# Design review: a minibinder for the B box-type domain-containing protein from *Thermofilum*

The target is the B box-type domain-containing protein from *Thermofilum*.

Target sequence: MGDLHICEICLEKSEVLIRCRLCGREVCPGDFDEARGVCAACSETLCQICGERLSVGYCEECGRLTCRECSIEHGPALLCLECAAKKGSSPDHLNVRR

Starting binder sequence: SPNNYSKEHFQEFLDQVEERLIYLKENGFDDRESLERIFKLMKPHAEIMVPDREVKKELKKMIEEIENNDELMNPETLMEIVEMLKEAAEQ

Modelled complex:
């Protein structure tokens, strides 16, 4: 039974495995972020706006990792919704889009 | 349910990274800082999320080479990582 309890991140044997709420991987305590309830992989790549989904890129303005639902495309880059809202609250839209 | 991460999310992530790399290269925005941002985003996926032990070891070696060799921080090398991740995701 030497293969029953393998951490899916570090690939080491562990007597305890904890299931990540986001990706479902079973990981040892050393690879688990208890504050977020996710494994280390998800913790490193979580959207920094919502904390619920994995990021797909980063905001060109603030540098935070963002998921699809928390960002919009802005030319060659992404803007998180918070940075996009700041631009929307400054009504210069007529001369910026071009 | 709490299991929002899936094979489909991983594939979607890889497709967006690929599109971003192509865009940066084709438009001449492939400076080191822009590529490093993408590399830092990809690194946890390449080192942690791939389930196959042998593929994961190969990816970790590639990542270490890129971190230690500035000339490897280029769109073509990062695209090779994307391609390896896509193949790993198909299994």
């Amino acid at each position: 039974m030497g293969d029953l309890h393998i951490c899916e991140i570090c690939l080491e044997k562990s007597e305890v495995l904890i299931r990540c709420r986001l990706c479902g991987r079973e990981v040892c305590p050393g690879d688990f972020d208890e504050a977020r309830g996710v494994c280390a992989a998800c913790s490193e790549t979580l959207c920094q706006i919502c904390g619920e989904r994995l990021s797909v890129g980063y905001c060109e303005e603030c540098g935070r990792l963002t998921c699809r639902e928390c960002s919009i495309e802005h030319g060659p880059a992404l803007l998180c919704l918070e940075c996009a809202a700041k631009k929307g609250s400054s009504p210069d839209h007529l001369n910026v889009r071009r | 349910s709490p299991n929002n991460y899936s094979k489909e999310h991983f594939q979607e992530f890889l497709d967006q990274v690929e599109e971003r790399l192509i865009y940066l290269k084709e438009n001449g925005f492939d400076d080191r800082e822009s590529l490093e941002r993408i590399f830092k985003l990809m690194k946890p996926h390449a080192e942690i999320m791939v389930p196959d032990r042998e593929v994961k070891k190969e990816l970790k070696k590639m990542i270490e080479e890129i971190e230690n060799n500035d000339e490897l921080m280029n769109p073509e090398t990062l695209m090779e990582i994307v391609e390896m991740l896509k193949e790993a995701a198909e299994q």

No binding experiment backs the outcomes given here; they are computed predictions, as are the structures.

## Trial 1: F13Y/R20K

F13Y/R20K in the binder is expected to lower affinity for the target relative to the baseline, here the starting design, which stays in place. Both residues sit on helix 1. In the baseline, Phe13 lies against the target's Val56, while Arg20 hydrogen-bonds to the backbone of Pro76 and covers Ala77. The variant yields no pose reliable enough to show what Tyr13 and Lys20 do instead. Tyr is larger and more polar than Phe, which may suit the spot beside Val56 less well, but the two edits cannot be separated.

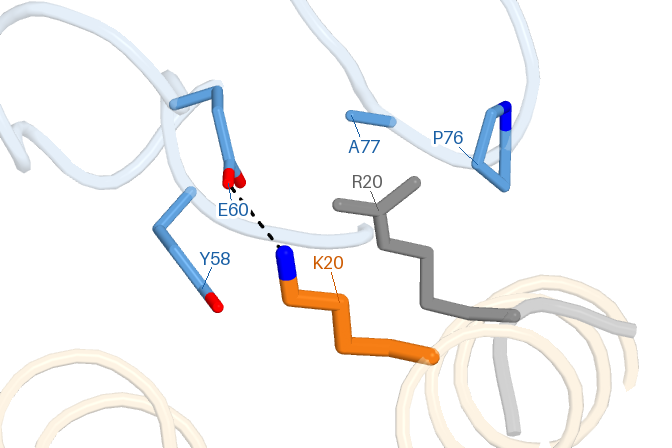
Close-up of R20K, with the old side chain in gray, the new one in orange and the target's Tyr58, Glu60, Pro76 and Ala77 in blue. Throughout, dashed lines are the polar contacts of just the one model drawn; the description keeps to bonds found in a majority of the models.

## Trial 2: E47L

The computed entry for E47L lists its effect on binding as favorable, by a large margin over the baseline. The edit is carried forward. Glu47, on helix 2, has no lasting contact with the target; Leu47 rests against the target's Ile9. Elsewhere, the binder's Glu19 now meets Pro76, Leu41 meets Leu65, and the His45 side chain hydrogen-bonds to the backbone of Ser55. A hydrogen bond from the backbone of the binder's Met49 to Arg25 is lost. The likely reason is polarity: a greasy Leu suits Ile9 better than a charged Glu does. With only one edit made, the predicted gain belongs to it.

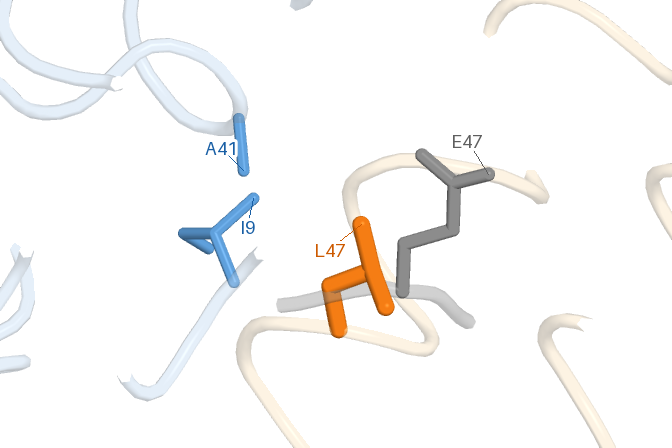
Close-up of E47L, with the target's Ile9 and Ala41.

## Trial 3: E19I/S34N

Predicted affinity for the E19I/S34N variant goes down sharply, and the baseline with Leu47 is kept. On helix 1, Ile19 touches the target's Pro76 just as Glu19 did. On helix 2, Ser34 hydrogen-bonds to Tyr58, whereas Asn34 makes only slight contact with Tyr58 and Arg98. The binder's Gln16 also leaves Leu78, Arg20 leaves Ala77 and Leu41 leaves Leu65. Losing the polar link at position 34 with nothing to replace it may contribute, though the pair does not show which edit matters more.

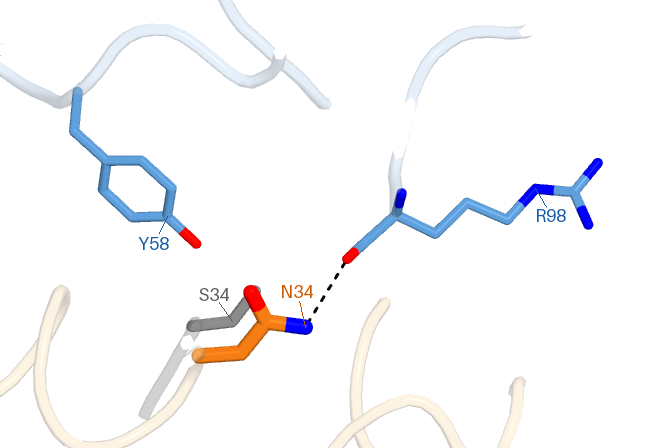
Close-up of S34N, with the target's Tyr58 and Arg98.

## Trial 4: S1G/P2L

S1G/P2L in the binder is expected to lower affinity for the target by a large margin, so neither edit is kept. Both positions lie in the loop that opens the chain, and neither has a steady contact with the target before or after. The differences appear farther away: the binder's Gln16 no longer meets Leu78, Arg20 no longer meets Tyr58, and His45 gives up its hydrogen bond to the backbone of Ser55. Nothing at the edited positions explains so large a predicted drop.

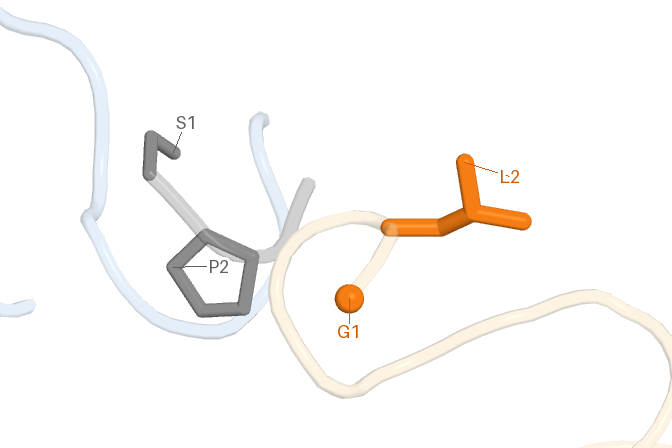
Close-up of S1G/P2L, where no target residue is near enough to be drawn.

## Trial 5: Y5E/R37I

The modelled entry for Y5E/R37I lists its effect on binding as unfavorable, and strongly so; the baseline stands. Tyr5, in the opening loop, lies on the target's Leu54 and its side chain hydrogen-bonds to that residue's backbone. Glu5 does neither. On helix 2, Arg37 covers Tyr58 and Gly63, and Ile37 keeps only Tyr58. The binder also shifts: Pro2 reaches Arg25, Asn3 pairs backbone to backbone with Cys23, and Ser6 meets Cys23, while Arg20 leaves Tyr58, Pro44 leaves Glu44 and His45 loses Ser55. A charged Glu probably cannot replace the aromatic surface Tyr5 offers Leu54, but the edits are not separated.

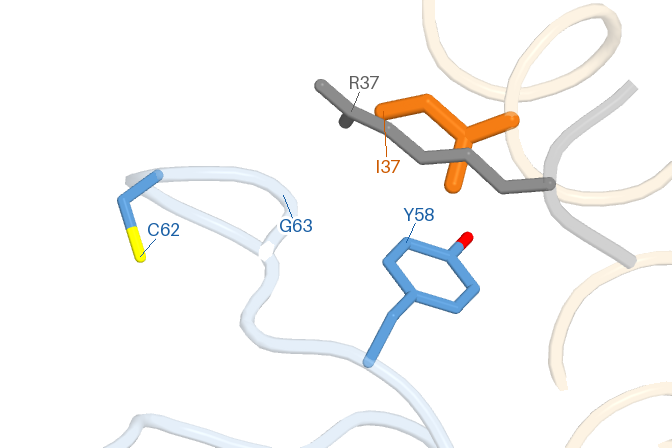
Close-up of R37I, with the target's Tyr58, Cys62 and Gly63.

## Trial 6: R37F/P44A/L47I

Predicted affinity for the R37F/P44A/L47I variant goes down by a wide margin, and the baseline is unchanged. All three positions are on helix 2. Phe37 keeps the target's Tyr58 and trades Gly63 for Leu65. Pro44 sits on Ala41, Glu44 and Thr45, while Ala44 has only light contact with Ala41 and Thr45. Leu47 rests on Ile9; Ile47 leaves it and comes loosely near Arg25. The binder shifts, and its His9 and Glu19 lose Leu54 and Pro76. Ala is smaller than Pro and may simply offer less surface, but the blame cannot be divided among three edits.

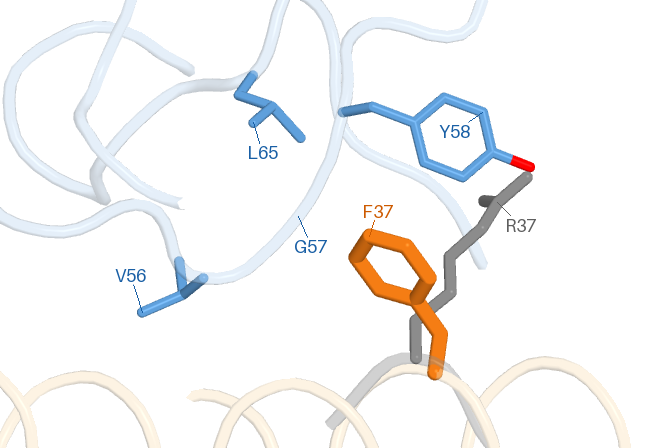
Close-up of R37F, with the target's Val56, Gly57, Tyr58 and Leu65.

## Trial 7: Y5Q/R20H

Y5Q/R20H in the binder is expected to lower affinity for the target by a large margin; neither edit is carried forward. Tyr5 gives up its packing and hydrogen bond at the target's Leu54, and Gln5 finds no steady partner. On helix 1, Arg20 hydrogen-bonds to Tyr58 and covers both Tyr58 and Ala77, whereas His20 has only loose contact with Val56, Glu73 and Leu78. In the shifted pose, the binder's Ile48 gains Ile9 and Met49 gains Arg25, but Gln16 loses Leu78, Glu19 loses Pro76 and Pro44 loses Ala41. Gln has no aromatic ring to lay on Leu54, which may be part of the cause.

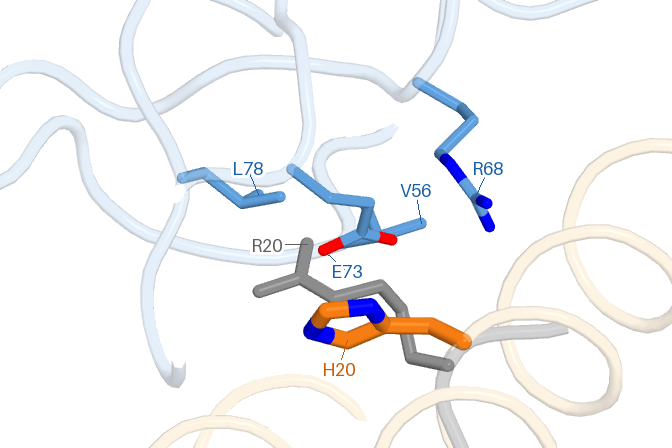
Close-up of R20H, with the target's Val56, Arg68, Glu73 and Leu78.

## Trial 8: S34D/P51E/E76D

The predicted entry for S34D/P51E/E76D lists its effect on binding as null, and the baseline is retained without these edits. On helix 2, Asp34 keeps Ser34's hydrogen bond to the target's Tyr58 and also lies against it. Pro51, in a loop, has no steady contact; Glu51 forms a salt bridge with Arg25. Position 76, on helix 4, stays clear of the target either way. The binder's Ile38 gains Tyr58. Opposite charges suit the Glu51–Arg25 pair, yet the new contacts bring no predicted net gain, and they do not explain why.

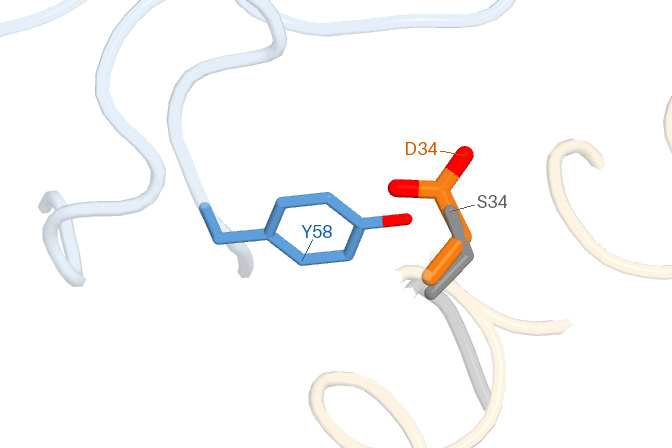
Close-up of S34D, with the target's Tyr58.

## Trial 9: P44K/R53E

Predicted affinity for the P44K/R53E variant goes down sharply, leaving the baseline as it was. On helix 2, Lys44 still touches the target's Glu44 and Thr45 and hydrogen-bonds to the backbone of Glu44, but it loses Ala41. On helix 3, Arg53 rests on Ile6, while Glu53 has only a weak contact with Leu11. The binder's His9 gains a hydrogen bond to the backbone of Leu54; Glu19 loses Pro76, and Arg20 loses both its hydrogen bond and its packing at Tyr58. Glu is shorter than Arg, so reduced reach at position 53 is one possible factor.

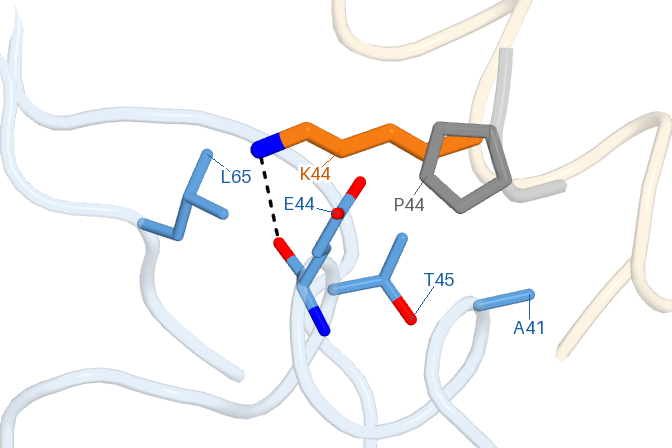
Close-up of P44K, with the target's Ala41, Glu44, Thr45 and Leu65.

## Trial 10: E12W/L41K/R53S

E12W/L41K/R53S in the binder is expected to lower affinity for the target by a large margin, and the baseline holds. Glu12, on helix 1, has a slight contact with the target's Arg68; Leu41, on helix 2, covers Gly57 and Leu65; Arg53, on helix 3, rests on Ile6. The variant's pose is too uncertain to say where the new side chains go. A likely problem is Lys41, which puts a charge where Leu met the greasy Leu65, though the other two edits may matter as much.

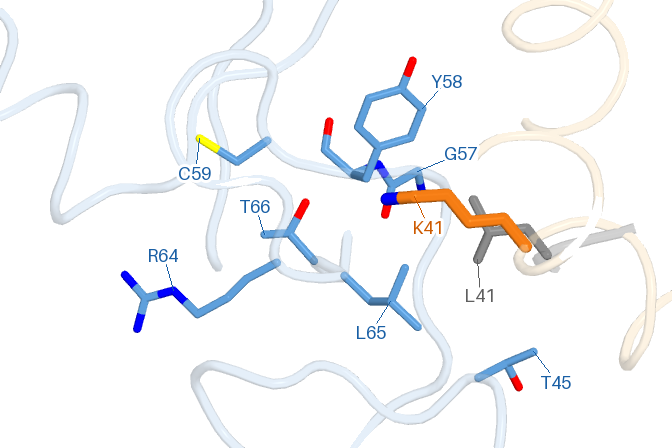
Close-up of L41K, with the target's Thr45, Gly57, Tyr58, Cys59, Arg64, Leu65 and Thr66.

## Trial 11: Y5K/L47Y

The computed entry for Y5K/L47Y lists its effect on binding as unfavorable, by a wide margin; the baseline remains. Lys5 has none of Tyr5's contacts with the target's Leu54. On helix 2, Tyr47 leaves Ile9, and its backbone hydrogen-bonds to Arg25. The binder's Pro2 gains Arg25, Ser6 hydrogen-bonds to the backbone of Leu22, and Glu12 meets Val56. Against that, Arg20 loses Tyr58 entirely and Lys60 loses its hydrogen bond to the backbone of Ile9. Tyr is larger and more polar than Leu, which may explain the lost packing on Ile9, but position 5 changes too.

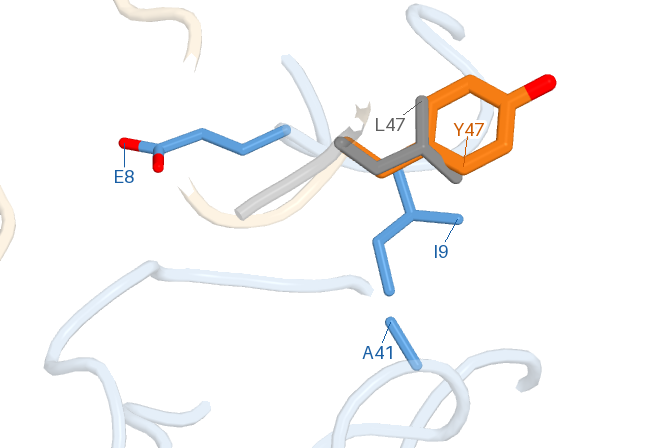
Close-up of L47Y, with the target's Glu8, Ile9 and Ala41.

## Trial 12: L47V/K56H

Predicted affinity for the L47V/K56H variant goes down by a large margin, and neither edit enters the baseline. On helix 2, Val47 still rests on the target's Ile9. On helix 3, His56 keeps Lys56's packing on Leu11 but loses the hydrogen bond to the backbone of Glu8. The binder's Arg20 also leaves Tyr58 and Ala77, and Pro44 leaves Glu44. His is shorter than Lys and may not reach Glu8, though the smaller Val47 could also weaken the fit.

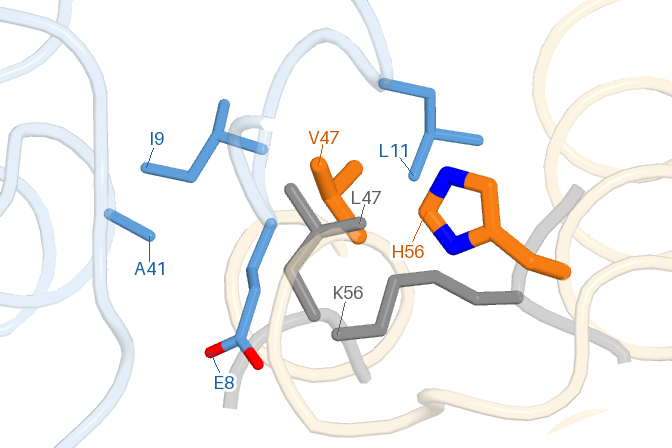
Close-up of L47V/K56H, with the target's Glu8, Ile9, Leu11 and Ala41.

## Trial 13: E19W/L41I/P44Q

E19W/L41I/P44Q in the binder is expected to lower affinity for the target by a large margin, so the baseline is kept. Glu19, on helix 1, sits against the target's Pro76. On helix 2, Leu41 covers Gly57 and Leu65, and Pro44 covers Ala41, Glu44 and Thr45. No trustworthy pose emerges for the variant, so the fate of these contacts is unknown. Trp is far bulkier than Glu and may crowd its surroundings, but nothing here isolates that edit.

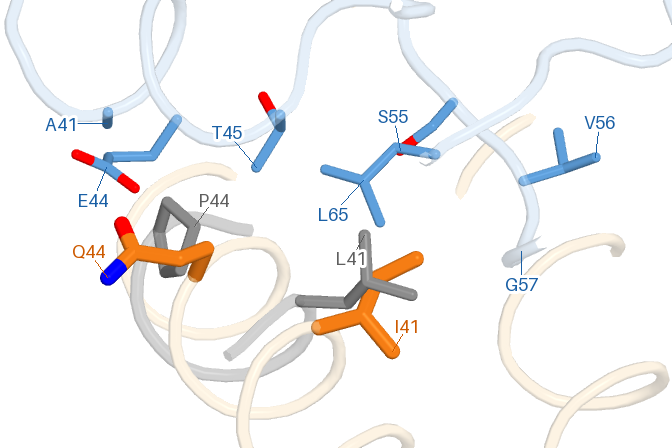
Close-up of L41I/P44Q, with the target's Ala41, Glu44, Thr45, Ser55, Val56, Gly57 and Leu65.

## Trial 14: K60R

The modelled entry for K60R lists its effect on binding as unfavorable, and strongly so; Lys60 stays in the baseline. On helix 3, Lys60 hydrogen-bonds to the backbone of the target's Ile9 and lies on Leu11. Arg60 moves both kinds of contact to Cys10. The binder's His9 loses Leu54, Gln16 loses Leu78 and Leu41 loses Leu65. Charge is unchanged, so the bulkier head of Arg is the likelier difficulty. As a single edit, K60R accounts for the whole predicted loss.

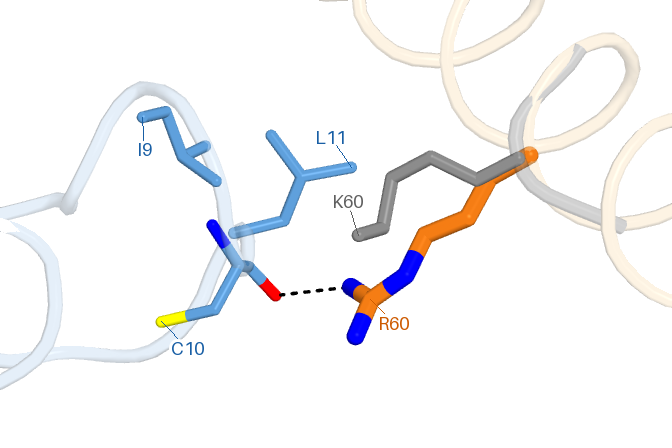
Close-up of K60R, with the target's Ile9, Cys10 and Leu11.

## Trial 15: F13W/K56R

Predicted affinity for the F13W/K56R variant goes down sharply, and the baseline is unchanged. On helix 1, Trp13 has only a faint contact with the target's Val56, which Phe13 covers well. On helix 3, Arg56 keeps the hydrogen bond to the backbone of Glu8 but gives up Leu11. The binder's Ile48 gains Arg25, while Gln16 loses Leu78, His45 loses the backbone of Ser55 and Leu47 loses Ile9. Trp may be too large for the place Phe fills, though Arg56 could share the blame.

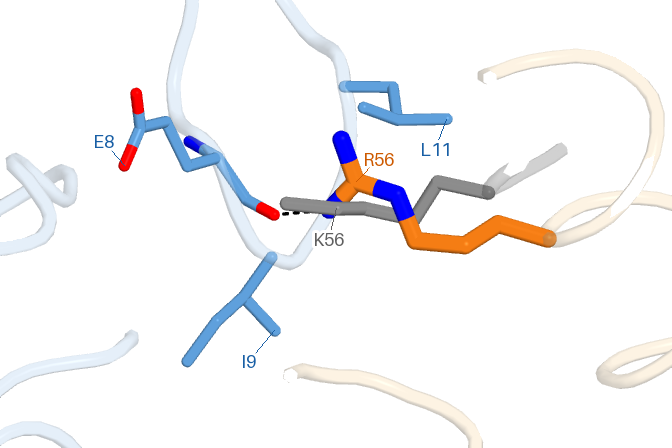
Close-up of K56R, with the target's Glu8, Ile9 and Leu11.

## Trial 16: R20L/S34R

R20L/S34R in the binder is expected to raise affinity for the target, and both edits join the baseline. On helix 1, Leu20 gives up Arg20's hydrogen bond to the target's Tyr58 but still covers that ring, exchanging Ala77 for Pro76. On helix 2, Arg34 replaces Ser34's hydrogen bond to Tyr58 with a salt bridge to Glu60. The binder's His9 and Gln16 lose Leu54 and Leu78. A positive Arg suits the negative Glu60, and a greasy Leu suits its new neighbors, but the predicted gain belongs to the pair.

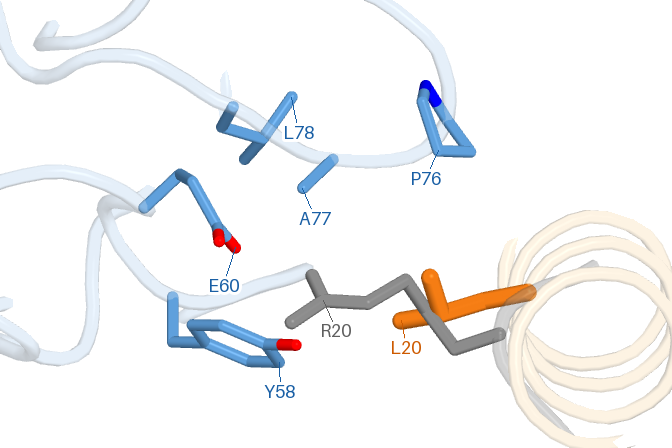
Close-up of R20L, with the target's Tyr58, Glu60, Pro76, Ala77 and Leu78.

## Trial 17: Q16A/H45D/K57R

The predicted entry for Q16A/H45D/K57R lists its effect on binding as unfavorable, and the baseline with Leu20 and Arg34 stands. The binder takes a different pose. Gln16, on helix 1, has light contact with the target's Val56 and Arg68; Ala16 lands on Thr45. On helix 2, His45 loosely touches Thr45, Leu54 and Ser55, while Asp45 forms a salt bridge with Arg25. On helix 3, Lys57 rests on Leu11 and Arg57 finds no steady partner. The charge match with Arg25 is sound, but it evidently does not offset the other changes in the model.

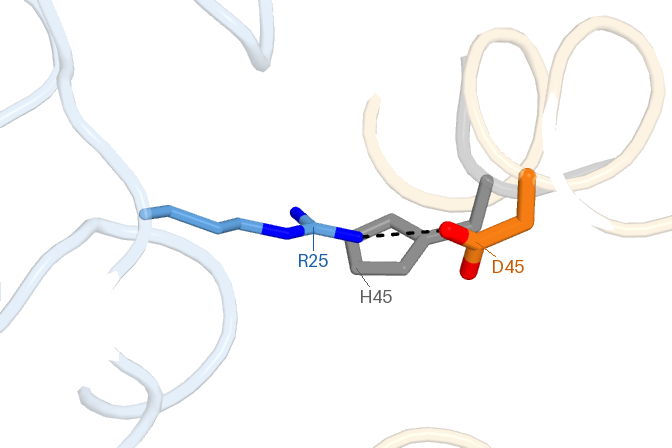
Close-up of H45D, with the target's Arg25.

## Trial 18: P44N

Predicted affinity for the P44N variant stays about the same, so the edit is not carried forward. On helix 2, Pro44 covers the target's Ala41 and Thr45; Asn44 keeps Ala41 and adds a hydrogen bond to Glu44. The binder's Arg37 gains a hydrogen bond to the backbone of Gly63. In exchange, Tyr5 loses its hydrogen bond to the backbone of Leu54, and Glu19 comes near Glu73, which has the same charge. These gains and losses may roughly cancel.

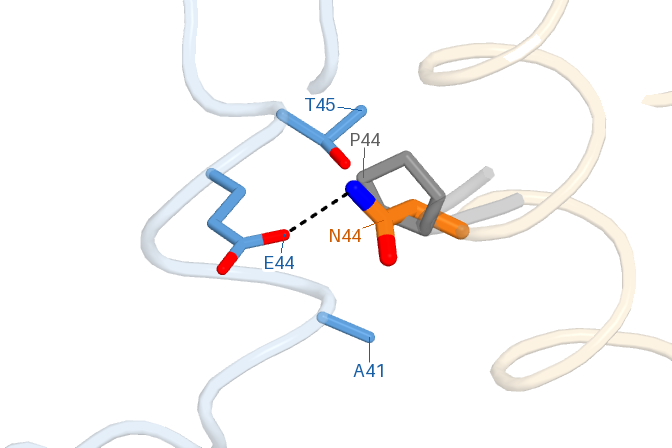
Close-up of P44N, with the target's Ala41, Glu44 and Thr45.

## Trial 19: H9T/R37I/P44N

H9T/R37I/P44N in the binder is expected to raise affinity for the target, and all three edits enter the baseline. His9, on helix 1, has a slight contact with the target's Val56; Thr9 has none. On helix 2, Ile37 keeps Tyr58 and gives up Gly63, while Asn44 touches Ala41, Glu44 and Thr45 and hydrogen-bonds to Glu44. The binder's Arg34 now lies on Tyr58 too, though Tyr5 loses Leu22 and its hydrogen bond to the backbone of Leu54. Greasy Ile suits the Tyr58 ring, but P44N alone is predicted neutral, and the source of the gain is not isolated.

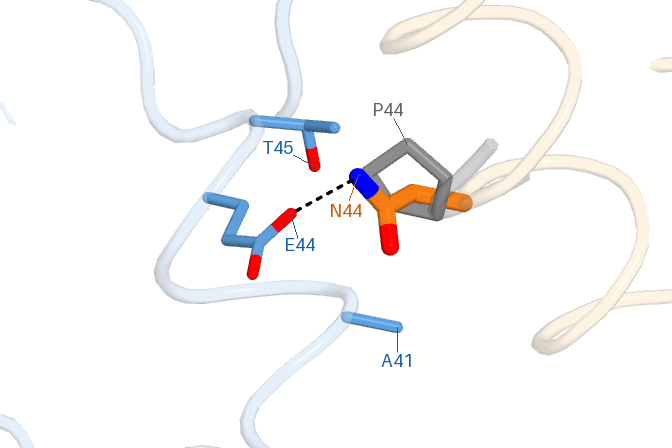
Close-up of P44N, made alongside H9T and R37I, with the target's Ala41, Glu44 and Thr45.

## The best design

The variant from trial 19 is the overall best, predicted to bind far better than the starting design. It carries H9T, R20L, S34R, R37I, P44N and E47L.

Final binder sequence: SPNNYSKETFQEFLDQVEELLIYLKENGFDDRERLEIIFKLMKNHALIMVPDREVKKELKKMIEEIENNDELMNPETLMEIVEMLKEAAEQ

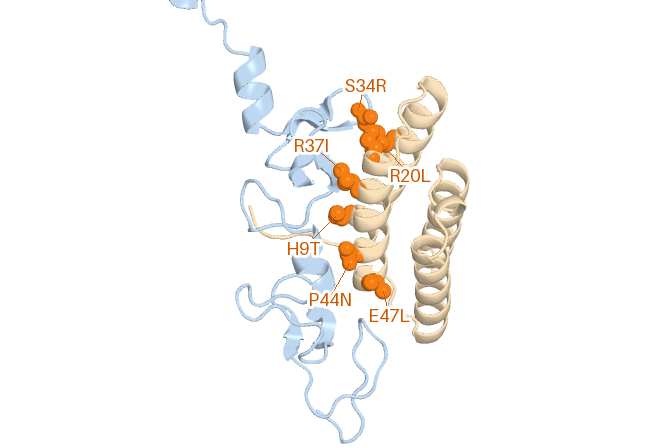
The whole final complex, with the target in pale blue, the binder in pale orange and the side chains that differ from the start as orange spheres.

## What this target wants from a binder

The predictions favor greasy side chains over the target's exposed hydrophobic patches. The clearest case is position 47, where Leu beside Ile9 wins on its own; Ile, Val and Tyr there all accompany losses, though always with other edits. Leu20 and Ile37 both lie on Tyr58 in the best design, but each arrived in company, and Ile37 also features in a losing pair. Phe13 beside Val56 and Leu41 beside Leu65 look worth keeping, since every combination that replaces them fares worse.

At the edge of Tyr58, position 34 favors Arg, which can pair with Glu60, although its benefit is not separated from that of Leu20. Position 44 tolerates Asn, with its hydrogen bond to Glu44; Ala, Lys and Gln appear only in losing combinations.

On helix 3, the predictions favor Lys60, and K60R alone shows that matching charge is not enough. Lys56, which combines a hydrogen bond to the backbone of Glu8 with packing on Leu11, and Arg53, near Ile6, are also best left alone, with less certainty. So is Tyr5 on Leu54: Glu, Gln and Lys each lose its contacts, always alongside another edit.

What to avoid is a polar or charged side chain in place of a greasy contact, and trust in a new salt bridge for its own sake: those to Arg25 bring no predicted gain. The opening residues also deserve caution, because changing Ser1 and Pro2 together is predicted to be costly for reasons the contacts do not reveal.